# Redesigning an antibody against an acyl carrier protein

The target is an acyl carrier protein from an Anaerolineae bacterium: MHISVPTTPFSLNQIVLWLTKVIAKEQQVAFSQIDSEAPFAELGLDSMSAVTLSGDLGTALNIELPPTLFWDCPNIVALARYLSEAVGVRTLQPH

The starting antibody Fv, with each chain numbered sequentially: VH: QVQLVQSGAEVKKPGSSVKVSCKASGGTFKFFLISWVRQAPGQGLEWMGRIFVFLGTTNYAQKFQGRVTITADESTSTAYMELSSLRSEDTAVYYCASDPQRRGIYLGGIAIWGQGTMVTVSS VL: DIQMTQSPSSLSASVGDRVTITCRASQGISKYLAWYQQKPGKAPKLLIYDASRLHTGVPSRFSGSGSGTDFTFTISSLQPEDIATYYCQQTLSTTSTFGGGTKVEIK

This is the structural model for those sequences.
């Protein structure tokens, strides 16, 4: 899956919206059907897709992410917080 | 440099519980993934469980599910492993260990190990 | 939990020999395998992660290969200080597992 990183500044809310689009595309559902606070398992993300998507996100962000990412951070909001605080996604944006 | 320093050796009776501490220094504790691994005398390494401190999420090996509890205290940068209903086969050295994260990037292996805590279970 | 089968359980070799240890996973684990060295009375030391990537400061005589279910750890030229027990570990799952270990001795 090809994942595009937005060129605009990344607030926490913008990271949540970006990840919601990624998950909606992966699950082939409308953006509005994704609850960003629901566990990924309830959104239908299976184990193989989760491992694959962690790799695709790593490629898009030009970093290495663990295969356990979607279990370590079990919903979109948690993952957005992790990417913002621990990985520093905001500092990867061009001005 | 990240270091993990564990509490001292313990002697316990069957049926009791033990709680081993693991104090971290030299990094950002809230981003640590802390694993607990034990080794009985003359035996191999046995993975017990882990905690992702940032979210408090835990995962336990099936063998220890229901007997092990792993916690973390960010204010003291200390992780804990509690093993209940002890029996003689729980006699082992208990290690805490971490994949040191650099801004959330896991190395894919456990590079930092505590010194080990000997727990002896005997009547 | 994913089982890791490591072989042999022990071996003896001479200084300078090429040593090979294998590890097999009960299901596919991609590249997510680490190798450790443990000397008596000491904590394990990470040698290799992601099947083939050498951890910082580890001598180049150590190497790893494989993906999926079958993995190989190699010491190209055994040195006296390599007397230890070696372990593989799958790191794919949130519930990790170690192999049974391989004790390496100098004959």
């Amino acid at each position: 899956m090809h994942i595009s990183v937005p060129t605009t500044p990344f607030s926490l809310n913008q990271i949540v919206l970006w990840l919601t689009k990624v998950i909606a595309k992966e699950q082939q559902v409308a953006f509005s059907q994704i609850d960003s606070e629901a566990p990924f398992a309830e959104l239908g993300l299976d184990s193989m897709s989760a491992v694959t998507l962690s790799g695709d996100l790593g490629t898009a962000l030009n970093i290495e992410l663990p295969p356990t990412l979607f279990w370590d951070c079990p919903n979109i909001v948690a993952l957005a917080r992790y990417l913002s605080e621990a990985v520093g996604v905001r500092t990867l944006q061009p001005h | 440099q990240v270091q993990l320093v564990q509490s001292g050796a313990e002697v316990k009776k069957p049926g009791s519980s033990v709680k081993v501490s693991c104090k971290a220094s030299g990094g950002t504790f809230k981003f640590f993934l802390i694993s607990w691994v034990r080794q009985a005398p003359g035996q191999g390494l046995e993975w017990m469980g882990r905690i992702f401190v940032f979210l408090g999420t835990t995962n336990y090996a099936q063998k220890f599910q229901g007997r092990v509890t792993i916690t973390a205290d960010e204010s003291t940068s200390t992780a804990y492993m509690e093993l209940s209903s002890l029996r003689s086969e729980d006699t082992a050295v208990y290690y805490c260990a971490s994949d040191p994260q650099r801004r959330g990037i896991y190395l894919g292996g456990i590079a930092i190990w505590g010194q080990g805590t000997m727990v002896t279970v005997s009547s | 939990d994913i089982q890791m089968t490591q072989s042999p359980s022990s071996l003896s070799a001479s200084v300078g020999d090429r040593v090979t240890i294998t590890c097999r996973a009960s299901q596919g684990i991609s590249k997510y395998l680490a190798w450790y060295q443990q000397k008596p009375g000491k904590a394990p030391k990470l040698l290799i992660y992601d099947a083939s990537r050498l951890h910082t400061g580890v001598p180049s005589r150590f190497s790893g290969s494989g993906s999926g279910t079958d993995f190989t750890f190699t010491i190209s030229s055994l040195q006296p200080e390599d007397i230890a027990t070696y372990y593989c570990q799958q790191t794919l799952s949130t519930t990790s597992t170690f192999g049974g270990g391989t004790k390496v001795e100098i004959k």

All structures and changes in binding described here come from prediction, not measurement.

1. What does heavy-chain R50T/G104R do? Arg50 forms a salt bridge with the target's Asp72, and the Gly104 backbone hydrogen-bonds to the target's Tyr82. Computed binding goes down sharply, and the candidate has no reliable placement. Threonine is too short and lacks the charge to keep the salt bridge, a plausible cause, though the two substitutions cannot be separated.

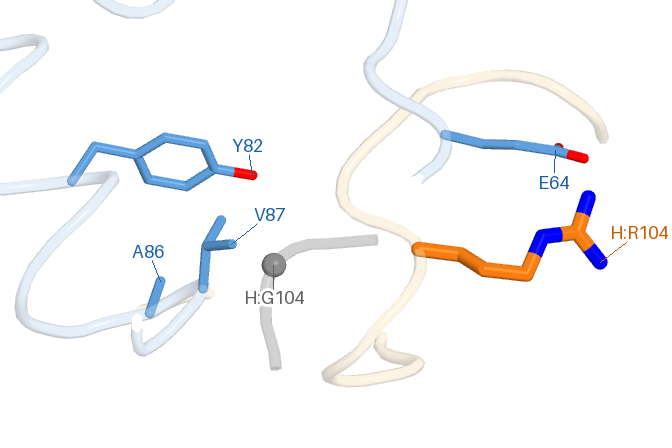
Heavy-chain G104R overlaid on the earlier pose, with the old residue gray, the new one orange, and target Glu64, Tyr82, Ala86 and Val87 blue. Here and below, any dashes link polar atoms that lie close in one sampled model; the description keeps to bonds found in a majority of the models.

2. How does heavy-chain F52L/F54Y fare? Both phenylalanines lie in CDR-H2, Phe52 against target Asp72 and Tyr82, and Phe54 against target Arg81, Tyr82 and Glu85. The result is a large predicted loss, with no trustworthy pose. Removing one flat ring and adding a hydroxyl to the other may spoil the fit around Tyr82.

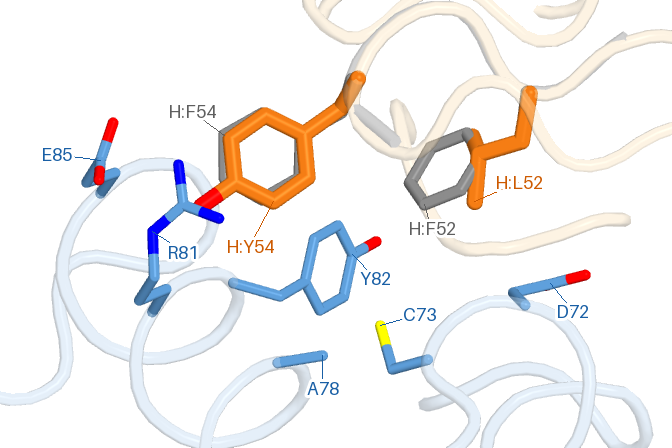
Heavy-chain F52L/F54Y superimposed on the earlier pose, near target Asp72, Arg81, Tyr82 and Glu85.

3. What about heavy-chain G104V with light-chain R53S? Gly104 makes the backbone bond to target Tyr82, while Arg53 pairs with target Glu64. This candidate badly underperforms in silico and cannot be placed with confidence. Serine gives up the salt bridge, and valine, which branches close to the backbone, might strain CDR-H3.

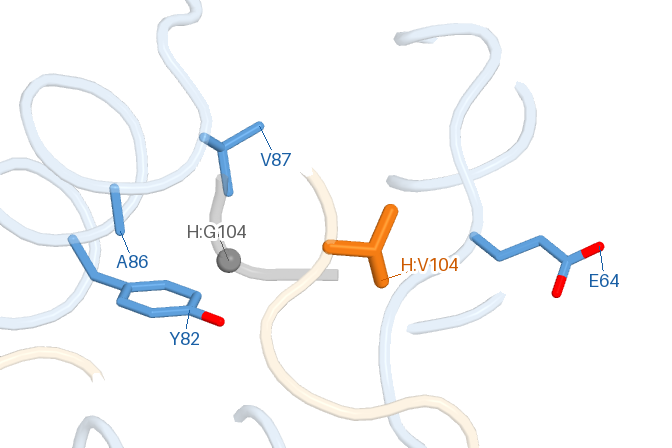
Heavy-chain G104V overlaid on the earlier pose beside target Tyr82, Ala86 and Val87.

4. How does the interface respond to heavy-chain F31L/Y106V? Phe31 in CDR-H1 rests on target Glu85 and Ala86, and Tyr106 in CDR-H3 on target Pro66. The modelled interface deteriorates severely, leaving the binding position uncertain. Both replacements are smaller, so lost packing is possible at either site.

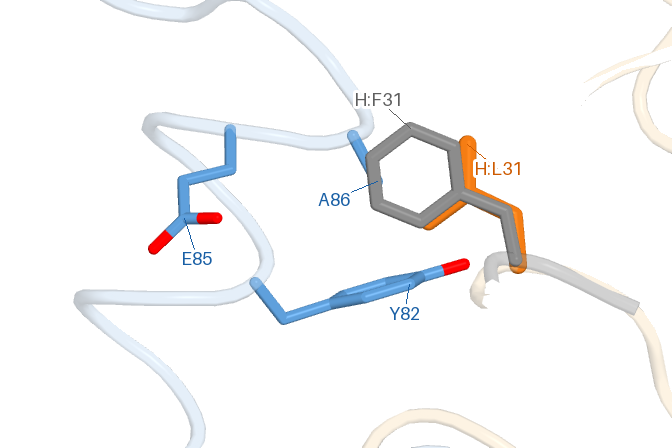
Heavy-chain F31L set on the earlier pose, with target Tyr82, Glu85 and Ala86.

5. What follows from heavy-chain R103K plus light-chain Y32V? Arg103 only grazes target Ala86, Val87 and Thr91, whereas Tyr32 in CDR-L1 leans on target Pro67. Computed binding drops steeply, and no dependable pose emerges. Aromatic rings stack well on proline and lysine preserves arginine's charge, so the missing tyrosine is the likelier cause.

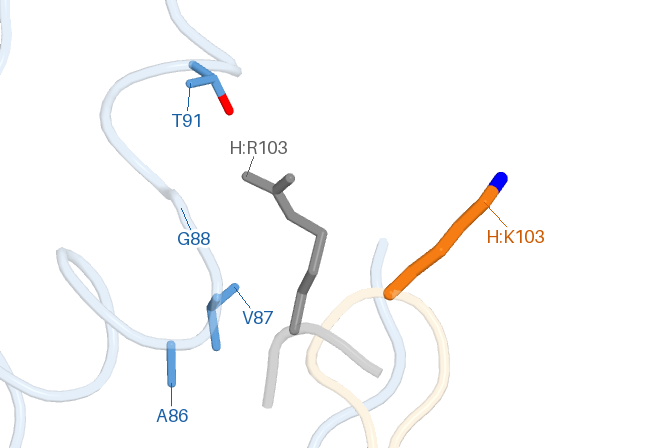
Heavy-chain R103K superimposed on the earlier pose near target Ala86, Val87 and Thr91.

6. Where does heavy-chain F52I with light-chain S93K lead? Phe52 contacts target Asp72 and Tyr82, and Ser93 just brushes target Thr68. The predicted loss is large and the placement unresolved. Both candidates with an aliphatic residue at heavy-chain 52 have now lost, suggesting that the ring matters, although each carried a second substitution.

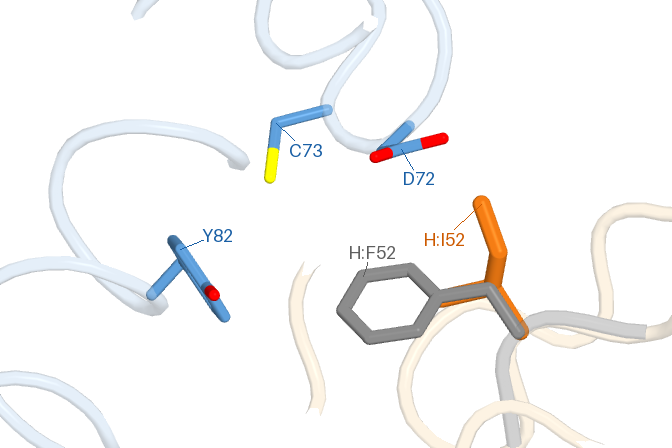
Heavy-chain F52I overlaid on the earlier pose, with target Asp72, Cys73 and Tyr82.

7. What is the effect of heavy-chain F54Y/Y106T? Phe54 lies along the target helix bearing Arg81, Tyr82 and Glu85, and Tyr106 meets target Pro66. The candidate underperforms in silico by a wide margin, without a credible pose. The added hydroxyl at 54 may be hard to accommodate, but the change at 106 could equally be responsible.

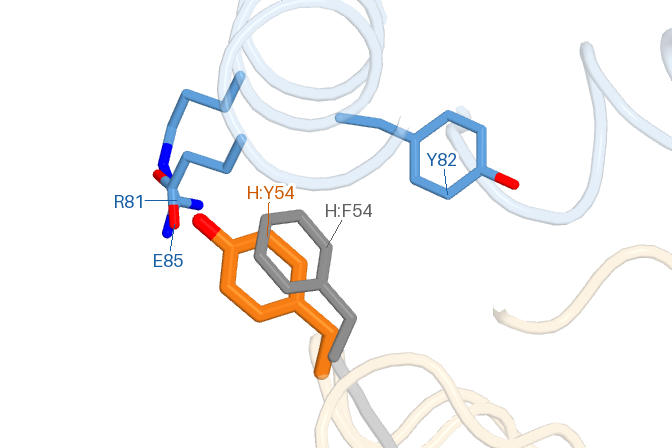
Heavy-chain F54Y placed on the earlier pose beside target Arg81, Tyr82 and Glu85.

8. And heavy-chain F31I/Y106L? These replace the rings that touch target Glu85 and Ala86, and target Pro66, respectively. Computed binding falls a long way, and the arrangement of the complex is uncertain. As with F31L/Y106V, hydrophobic character alone seems not to be enough at one or both positions.

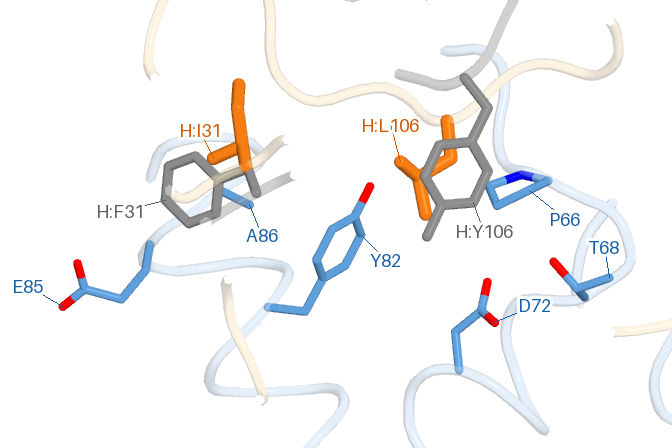
Heavy-chain F31I/Y106L with target Pro66, Glu85 and Ala86.

9. What happens when heavy-chain G104R accompanies light-chain T94V? Gly104 bonds to target Tyr82 through its backbone, and Thr94 in CDR-L3 sits against target Thr68 and Trp71. The modelled interface improves, making this the best design so far. Arg104 keeps the Tyr82 bond, adds a hydrogen bond to the backbone of target Glu85 and lies against Ala86. Val94 retains threonine's contacts with a less polar surface, and heavy-chain Ile105 gains packing with target Leu65, Tyr82 and Val87. Either substitution may contribute. Since Arg104 is tolerated here, the first candidate's loss probably owed more to R50T.

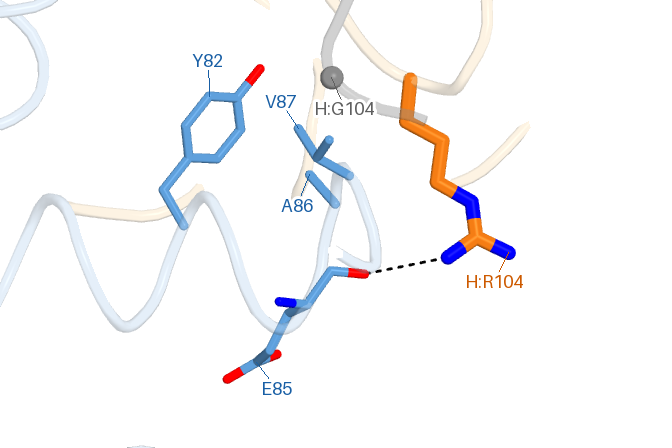
Heavy-chain G104R with target Tyr82, Glu85, Ala86 and Val87.

10. Building on that design, what do heavy-chain L55V and light-chain T95V bring? Leu55 touches target Cys73 and Ala78, while Thr95 has no lasting contact with the target. There is a predicted gain, and both substitutions join the best design so far. Val55 reaches only Cys73, Val95 remains out of steady contact, and heavy-chain Ile105 and Tyr106 lose packing with target Tyr82. The contacts do not explain the improvement.

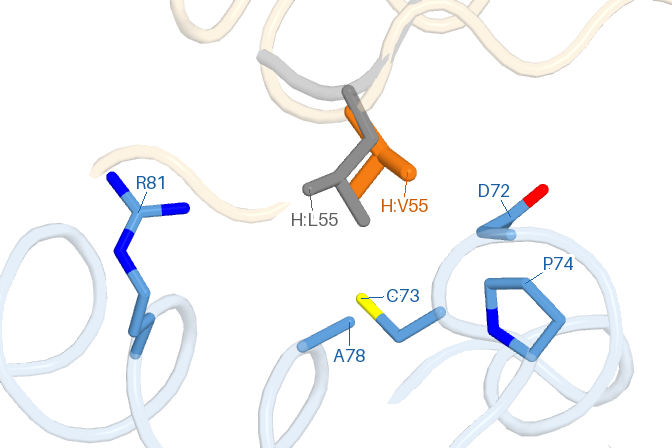
Heavy-chain L55V near target Cys73, Pro74 and Ala78.

11. How do heavy-chain V55H and light-chain Y32L compare? Val55 rests against target Cys73, and Tyr32 against target Pro67. Computed binding goes far down, with no convincing placement. Histidine is bulkier and more polar than valine and may fit poorly, and the ring over Pro67 is again missing.

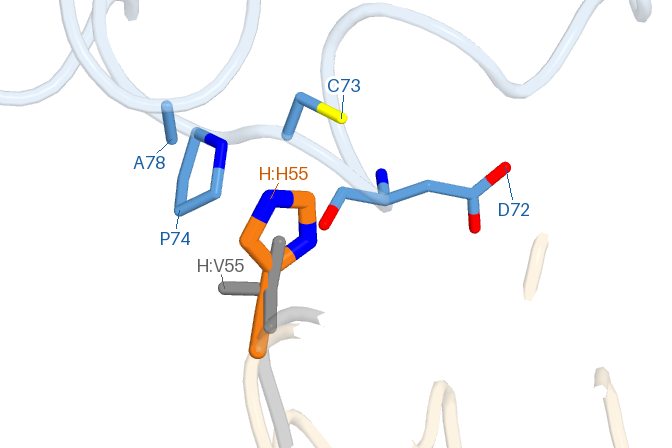
Heavy-chain V55H overlaid on the earlier pose, with target Asp72, Cys73, Pro74 and Ala78.

12. What comes of heavy-chain R103G with light-chain L92F? Arg103 skims target Ile63, Ala86 and Val87, and Leu92 nestles against target Val51 and Pro67. The modelled interface deteriorates greatly and the antibody changes position. Gly103 now brushes target Asp72, while Phe92 has no steady partner. Phenylalanine may be too large for leucine's place, or glycine may loosen CDR-H3.

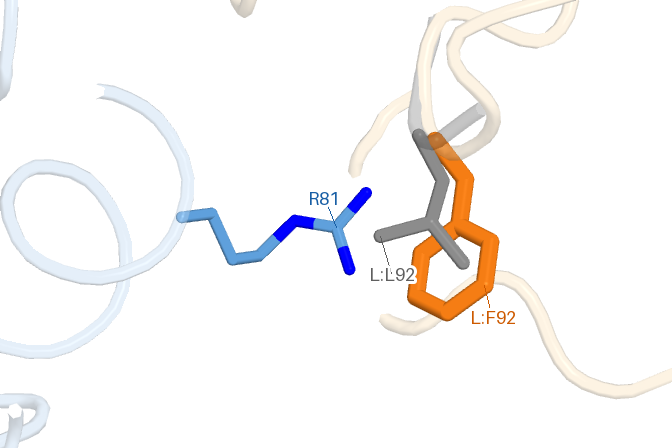
Light-chain L92F, with the old binder superimposed on the new pose, and target Arg81.

13. What does heavy-chain K30R do alongside light-chain Y32V? Lys30 forms a salt bridge with target Glu85, and Tyr32 covers target Pro67. A heavy predicted loss follows, and the pose is unreliable. Arginine could in principle keep the bridge, so suspicion falls on losing Tyr32, whose three replacements have all come with losses, though never tested alone.

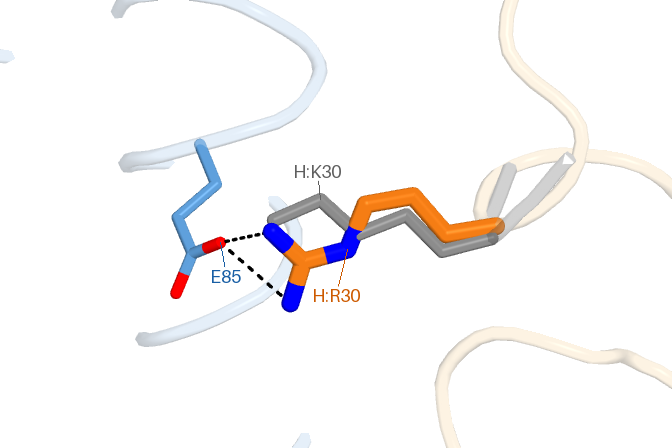
Heavy-chain K30R with target Glu85.

14. How does heavy-chain I105R with light-chain R53Y turn out? Ile105 fits against target Ile63 and Val87, and Arg53 pairs with target Glu64. The candidate strongly underperforms in silico and settles in a different pose. Arg105 makes only glancing contact with Glu64, and Tyr53 holds no steady contact. Putting charge on a hydrophobic patch while removing a salt bridge probably suits neither site.

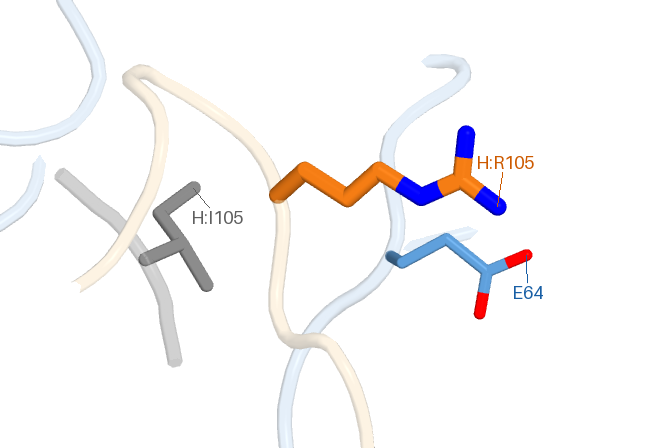
Heavy-chain I105R, with the old binder overlaid on the new pose, and target Glu64.

15. What about heavy-chain Y106P with light-chain R53K? Tyr106 at this stage lies against target Pro66 and Asp72 and hydrogen-bonds to the latter, while Arg53 bridges to target Glu64. Computed binding goes up, and both substitutions are kept. Pro106 only lightly touches target Pro66 and Tyr82, but Lys53 preserves the salt bridge and light-chain Lys31 forms another with Glu64. The extra charge pair may help, or proline may stiffen CDR-H3. Either way, a ring as large as tyrosine's appears dispensable at 106, so the earlier losses there may reflect the accompanying substitutions.

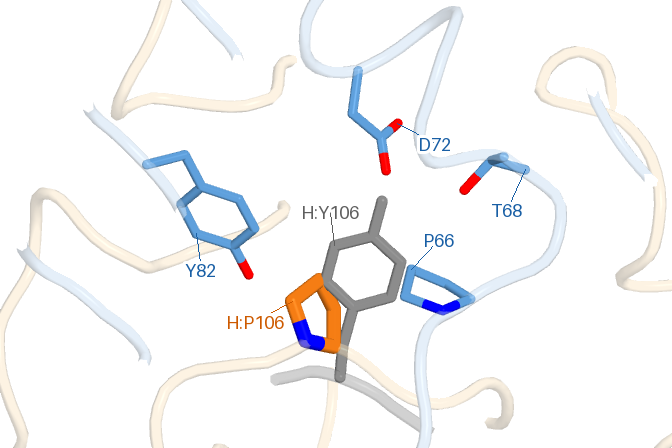
Heavy-chain Y106P with target Pro66, Thr68, Asp72 and Tyr82.

The best design overall carries heavy-chain L55V/G104R/Y106P and light-chain R53K/T94V/T95V. It far outperforms the start in silico, and its interface is modelled with confidence.

Its sequence: VH: QVQLVQSGAEVKKPGSSVKVSCKASGGTFKFFLISWVRQAPGQGLEWMGRIFVFVGTTNYAQKFQGRVTITADESTSTAYMELSSLRSEDTAVYYCASDPQRRRIPLGGIAIWGQGTMVTVSS VL: DIQMTQSPSSLSASVGDRVTITCRASQGISKYLAWYQQKPGKAPKLLIYDASKLHTGVPSRFSGSGSGTDFTFTISSLQPEDIATYYCQQTLSVVSTFGGGTKVEIK

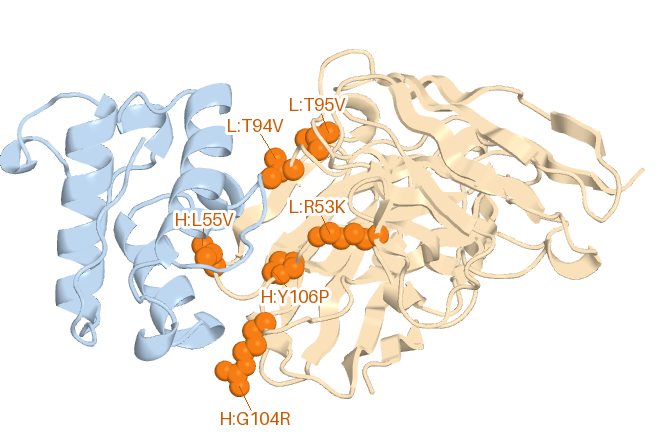
The final complex, with the target pale blue, the binder pale orange and side chains that differ from the start as orange spheres.

What does this target want? Because the substitutions came in pairs, preferences at single positions are inferences. The predictions favor a positive partner for each of three target carboxylates: heavy-chain Lys30 for Glu85, heavy-chain Arg50 for Asp72, and light-chain Lys53 and Lys31 for Glu64, which also has the like-charged light-chain Asp50 nearby. They favor phenylalanines at heavy-chain 31, 52 and 54 around the target's Tyr82 helix, and light-chain Tyr32 against target Pro67.

In heavy-chain CDR-H3, the preferred arrangement has Arg104 bonding through its backbone to target Tyr82, hydrophobic Ile105 against target Pro66 and Val87, Pro106 beside it, and Leu107 against target Glu64 and Leu65. Modest aliphatic side chains suit heavy-chain 55 at target Cys73, light-chain 92 at target Val51 and Pro67, and light-chain 94 at target Thr68 and Trp71. The predictions argue against removing the salt bridges, replacing those four aromatic residues, placing charge at heavy-chain 105, or putting rings at heavy-chain 55 or light-chain 92.